Side-chain requirements for a nanobody interface with MraZ

The site considered here, on the transcriptional regulator MraZ from Bacteroidota, posed a problem of mixed chemistry. Its strands, loops and helices placed nonpolar side chains beside charged residues and exposed backbone groups, so a binder had to cover the former without depriving the latter of hydrogen-bond partners. All structures and effects on binding came from prediction, not from laboratory measurement.

Target sequence: MYQLLGEYPCKIDAKGRLRLPSGLIDQLPSDERDLFVINRGFEGCLNLYPKKVWDEKTVQINKLNEFDLNSRRFKRAFLNGASHLKKDGADRVNLPNGLLEFAGIKGEAVLAAVNDRVEIWSKEQWKSQMEIDPAEFAKLAQATLGNAGKEGSETAPPMT

Starting nanobody: EVQLVESGGGVVQPGGSLRLSCAASGFTLSDASTYWYRQAAGIERELIASIGTSGRTQYVDSVKGRFTISRDNSENTMYLQMNSLRAEDTGLYYCAAQILEDDDPDGYSEYWGQGTLVTVSS

Residues were numbered sequentially along each chain, not by an antibody scheme. Each trial edited the current lead, initially the starting nanobody, and was compared with it.

Trial 1. A32→G removed a methyl group from a CDR1 residue with no persistent target contact. The edit was expected to leave affinity about the same and was not retained. Glycine made no lasting contact either, suggesting that this position contributed little to the interface.

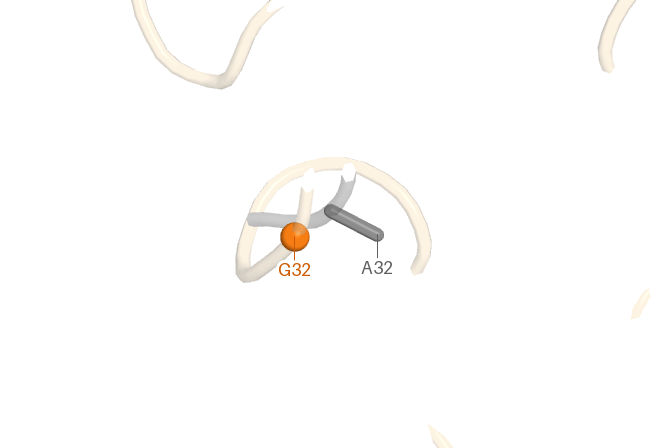
A32→G, with the old side chain gray and the new orange; target residues, blue in the close-ups, lie too far away to appear here. Here and below, any dashes link polar atoms that lie close in one sampled model; only those that persist from model to model count as bonds in the text.

Trial 2. R56→Y and Q58→M altered two CDR2 residues that hydrogen-bonded to the backbone of target A113. The arginine also touched target W126, while the glutamine met target L5 and bonded to the G6 backbone. The model marked this as probably a worse binder, and it was dropped. No reliable pose emerged; lost backbone bonds were a possible cause, but neither edit could be singled out.

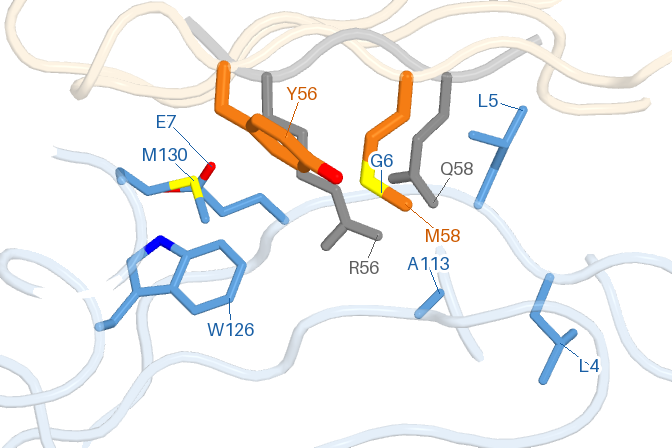
R56→Y and Q58→M near target L5, G6, A113 and W126.

Trial 3. S54→R replaced a CDR2 serine that bonded to target E7 and touched M130, while R56→Q replaced the arginine contacting target A113 and W126. Once both were introduced, the predicted interaction weakened, and the current lead stood. The variant could not be placed with confidence, so contacts offered no explanation.

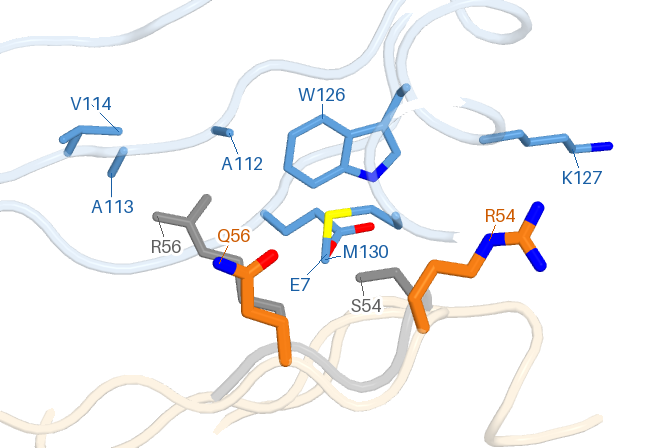
S54→R and R56→Q near target E7, A113, W126 and M130.

Trial 4. T53→L removed a CDR2 hydroxyl bonded to target E7. Affinity was expected to remain roughly intact, and the edit was not kept. Leucine rested against target P9 and bonded to E7 through its backbone. Elsewhere, binder D102 approached the like-charged target E108, and binder E110 lost its bond to target G23. Gains and losses may have cancelled.

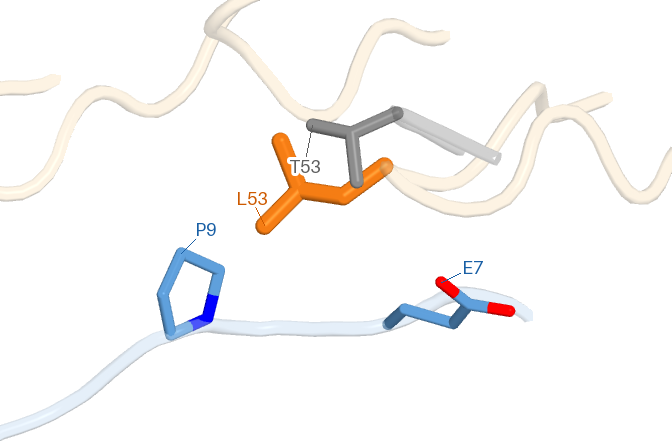
T53→L beside target E7 and P9, with the old binder laid onto the new pose.

Trial 5. Y35→D removed a CDR1 ring lying against target Y8, and T53→I replaced the threonine bonded to target E7. The prediction indicated a probably better binder, which became the current lead. Aspartate hydrogen-bonded to target Y8, isoleucine met target P9, and binder S33 gained contact with Y8, although binder D106 and Y108 lost polar links to target R19. Since leucine had reached P9 without benefit, that contact alone did not explain the gain.

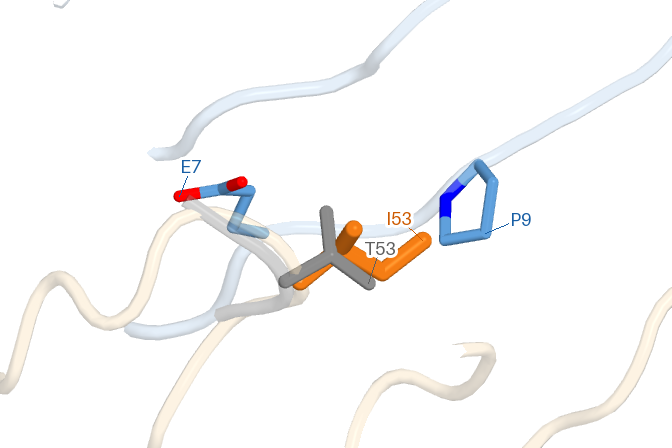
T53→I beside target E7 and P9.

Trial 6. G52→P replaced a CDR2 glycine that grazed target E7, and D106→Y replaced a CDR3 aspartate salt-bridged to target R92 but close to the acidic D13. With both in place, the modelled interaction weakened greatly, and the pair was discarded. No dependable pose was obtained. Proline may have distorted CDR2, though losing the salt bridge could also have mattered.

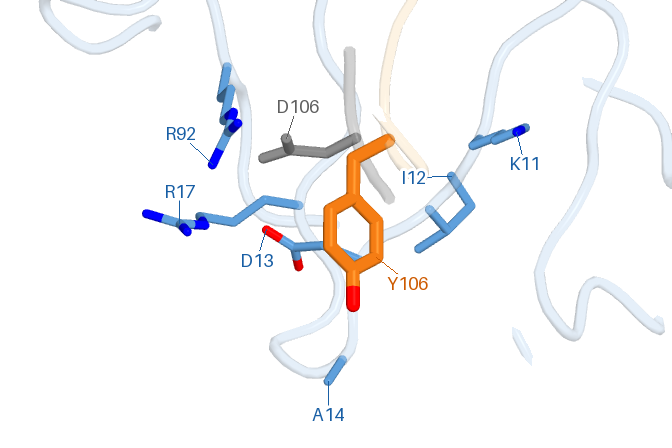
D106→Y near target K11, D13, R17 and R92.

Trial 7. S33→N changed a CDR1 serine contacting target Y8 and the E7 backbone, while Q58→L changed the glutamine contacting target L5, G6 and A113. The pair was expected to leave affinity essentially unchanged and was not adopted. Asparagine kept the backbone bond and leaned on target E7 and Y8; leucine lay against L5 and G6 without hydrogen bonds. The glutamine's bonds thus appeared dispensable, at least in this combination.

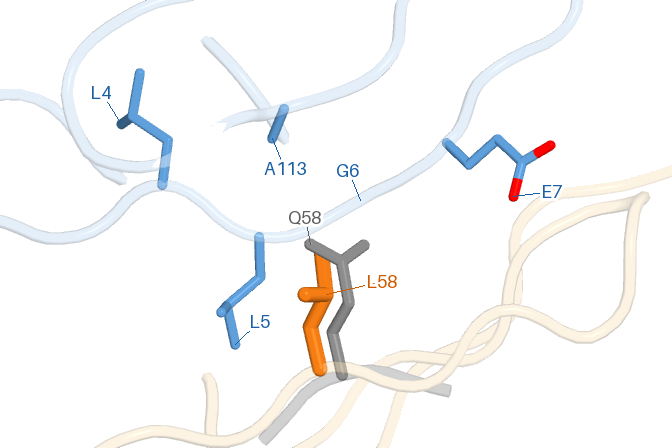
Q58→L near target L5, G6 and A113.

Trial 8. S54→D replaced the serine contacting target E7 and M130, and Q58→L again removed the amide bonded to target G6 and A113. The variant was predicted to be a much worse binder and was set aside. Its placement was uncertain, but as the leucine had been tolerated before, repulsion between the new aspartate and target E7 was a plausible cause.

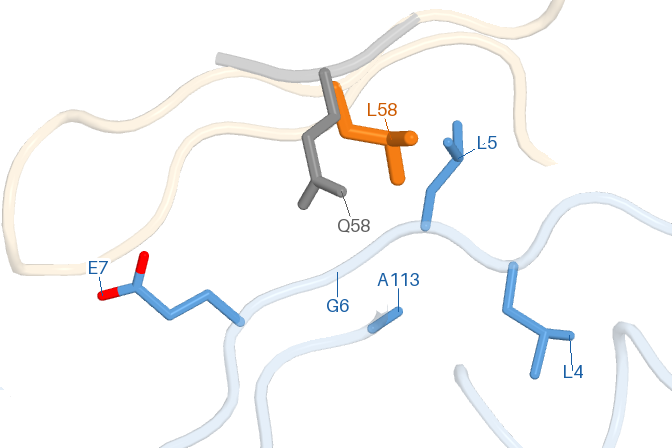
Q58→L near target L5, G6 and A113, with the variant laid onto the earlier design's pose.

Trial 9. G52→N enlarged the glycine beside target E7, and Q98→T shortened a CDR3 residue touching target Y8 and P21. Once these were introduced, the computed interaction weakened sharply, and neither was kept. The model found no convincing arrangement. Crowding at binder position 52 was possible, as was lost contact at 98.

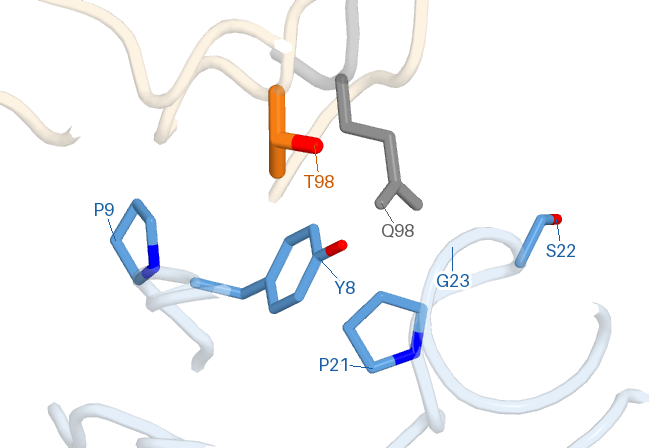
Q98→T near target Y8, P9 and P21.

Trial 10. R56→M replaced an arginine that now only brushed target E7, A112, A113, V114 and W126. The edit was expected to lower affinity and was rejected. No trustworthy pose resulted, but a need for positive charge near target E7 would also fit the earlier tyrosine and glutamine variants.

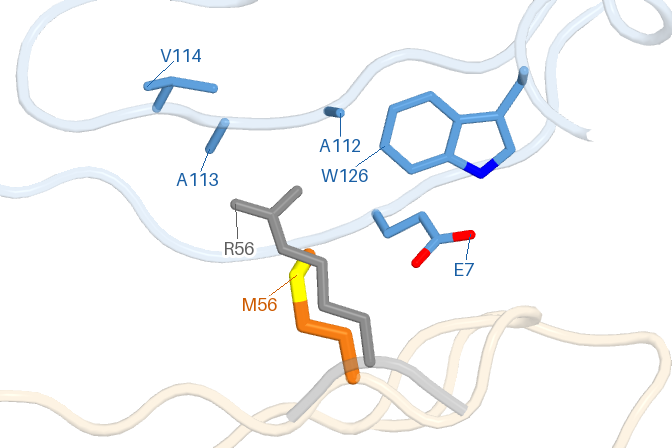
R56→M near target E7, A113 and W126.

Trial 11. G52→L placed a branched side chain where glycine had skimmed target E7. The model rated this probably a far worse binder, and glycine stayed. The complex was poorly defined. Together with the proline and asparagine variants, this suggested that the position needed glycine's small size or backbone freedom.

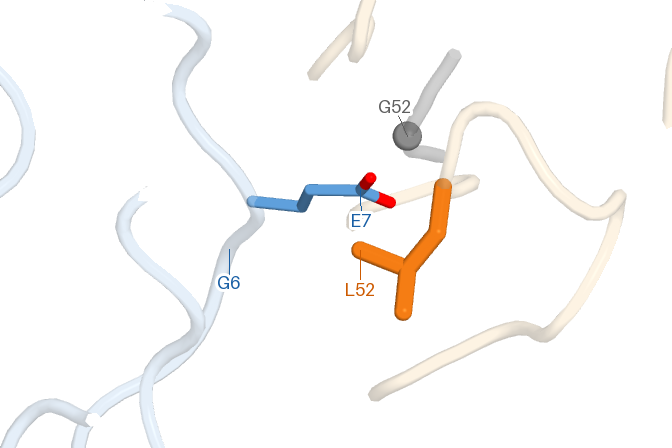
G52→L beside target G6 and E7.

Trial 12. Q98→F replaced the glutamine against target Y8 and P21, and D106→Y replaced the aspartate paired with target R92. With these edits the predicted interaction weakened, and the current lead remained. Phenylalanine touched target Y8, P21 and G23, while tyrosine lay against R19 and R92 and hydrogen-bonded to the latter. The added aromatic surface apparently did not compensate for the polar groups removed.

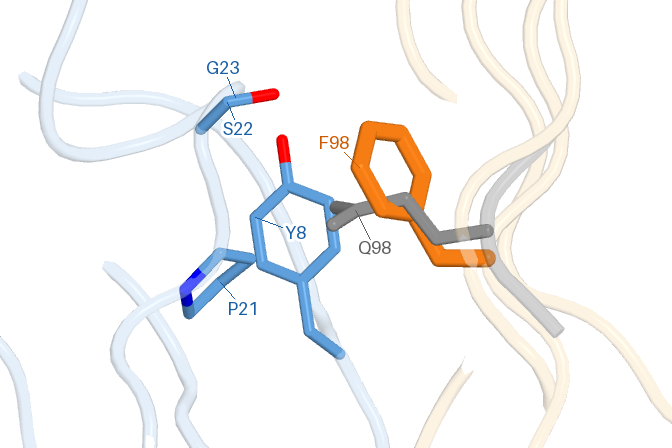
Q98→F near target Y8, P21 and G23.

Trial 13. S54→F replaced the serine contacting target E7 and M130, and P105→Y replaced a CDR3 proline in marginal contact with target K11. The pair was expected to raise affinity and was carried forward. Phenylalanine settled among target K123, W126, K127 and M130, and binder R56 gained contact with W126 and M130. Tyrosine met target K11, D13 and R92, bonding to R17 and R92. Either ring could have helped by covering more of the target.

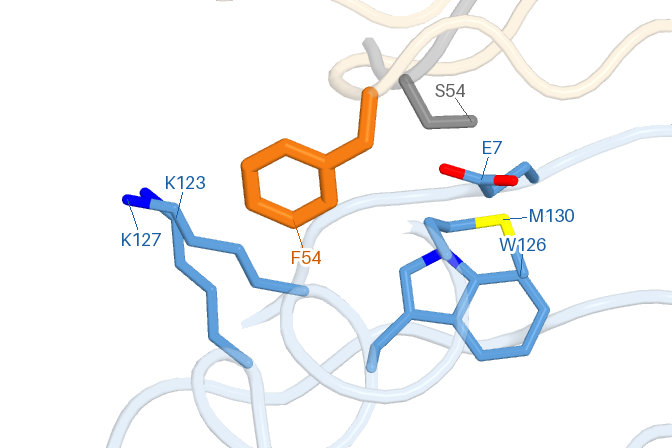
S54→F near target E7, K123, W126, K127 and M130.

Trial 14. F54→Q exchanged the ring against target K123, W126, K127 and M130 for an amide. The prediction pointed to a much worse binder, so phenylalanine was retained. Glutamine reached only M130, and binder Y105 lost contacts with target R92. This helical patch probably favored a large nonpolar partner for its tryptophan, methionine and lysine methylene groups.

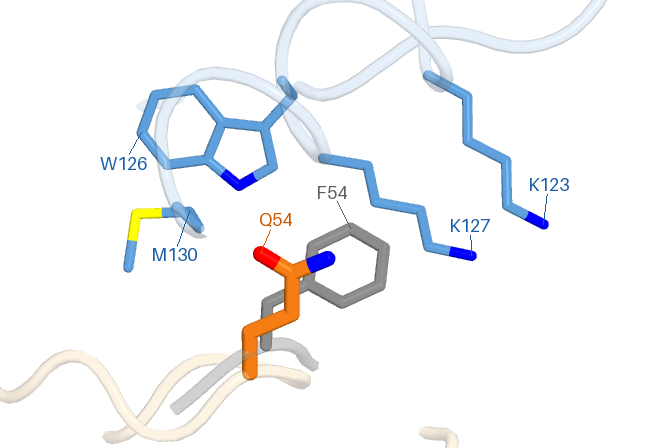
F54→Q near target K123, W126, K127 and M130.

Trial 15. S33→I removed a hydroxyl bonded to the target E7 backbone, and Y105→F removed another from the residue bonded to target R17 and R92. Once both were made, the modelled interaction weakened severely, and the variant was abandoned. Without a credible pose, lost hydrogen bonds could not be distinguished from crowding by isoleucine.

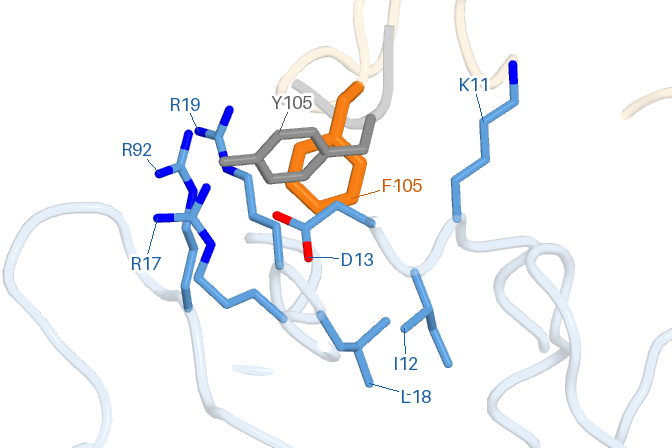
Y105→F near target K11, D13, R17 and R92.

Trial 16. D35→Y restored the starting residue where aspartate no longer held a stable target contact. The edit was expected to raise affinity greatly and entered the current lead. Tyrosine lay against target Y8 and bonded to the E7 backbone. Binder S33 and Q98 gained contacts with target P9, and binder R56 with E7, although binder Q58 and Y105 lost some interactions. The longer aromatic side chain probably seated the nanobody better along this strand.

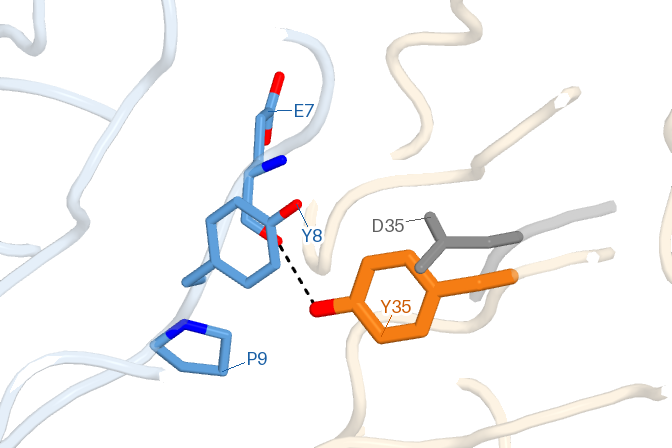
D35→Y beside target E7, Y8 and P9.

Trial 17. F54→L substituted a smaller hydrophobic residue for the ring contacting target K123, W126, K127 and M130. The model judged it probably a worse binder, and it was not kept. Leucine retained only K127 and M130, and binder I53 lost contact with target K123. Nonpolar character seemed insufficient without the ring's reach.

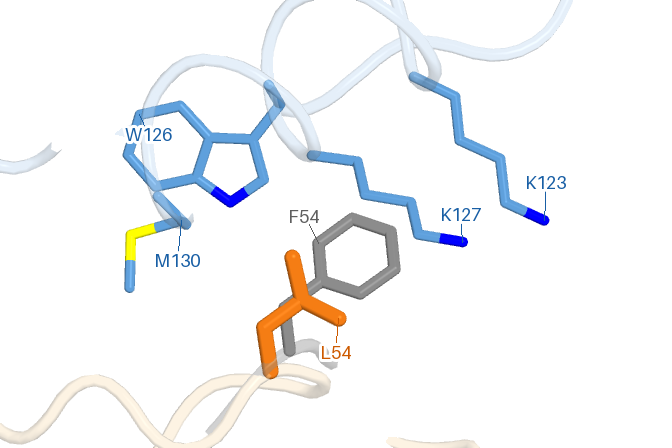
F54→L near target K123, W126, K127 and M130.

Trial 18. Q98→F replaced a glutamine that touched target Y8 and P9 and bonded to the P9 backbone. After this edit the predicted interaction weakened, and glutamine stayed. Phenylalanine contacted target Y8, P9, C10 and P21 but could not form the bond, while contacts elsewhere were both gained and lost. As in trial 12, the ring probably fitted less well than the flexible amide.

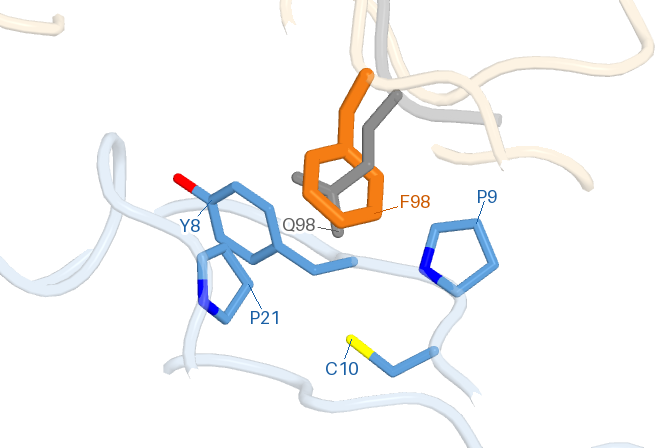
Q98→F near target Y8, P9, C10 and P21.

The best design overall came from trial 16. It differed from the start by T53→I, S54→F and P105→Y, had a confidently modelled interface, and was predicted to bind far better.

Final sequence: EVQLVESGGGVVQPGGSLRLSCAASGFTLSDASTYWYRQAAGIERELIASIGIFGRTQYVDSVKGRFTISRDNSENTMYLQMNSLRAEDTGLYYCAAQILEDDDYDGYSEYWGQGTLVTVSS

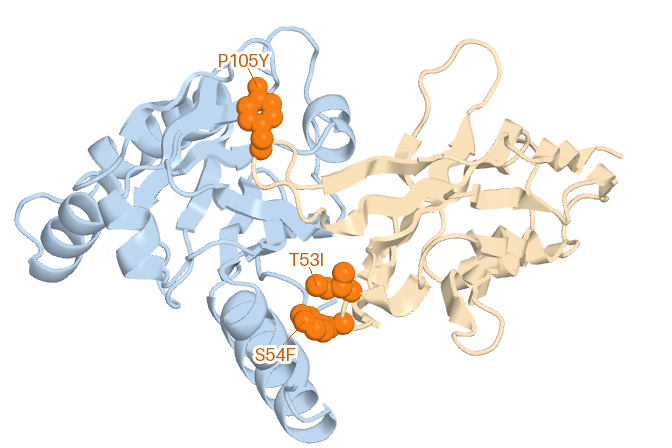
The final complex, with the target pale blue, the binder pale orange and side chains differing from the start as orange spheres.

The predictions favored a binder that combined nonpolar contact with backbone hydrogen bonds along the target strand from E7 to K11. This meant tyrosine at binder position 35, glutamine at 98 and probably a small polar residue at 33. In CDR2 they favored phenylalanine at 54 against the helix bearing target W126 and M130, arginine at 56, which formed a salt bridge with target E7 in the final model, and glycine at 52. Binder I53 covered target P9 and binder Y105 met target R92, but neither edit was tested alone. Binder L100, D104, Y108 and E110 extended the interface and were never varied.

The predictions argued against enlarging binder position 52, placing smaller or polar residues at 54, removing the charge at 56, and using aspartate at 35 or phenylalanine at 98. Aromatic bulk was favored only at particular positions, and additional contacts did not by themselves imply stronger predicted binding.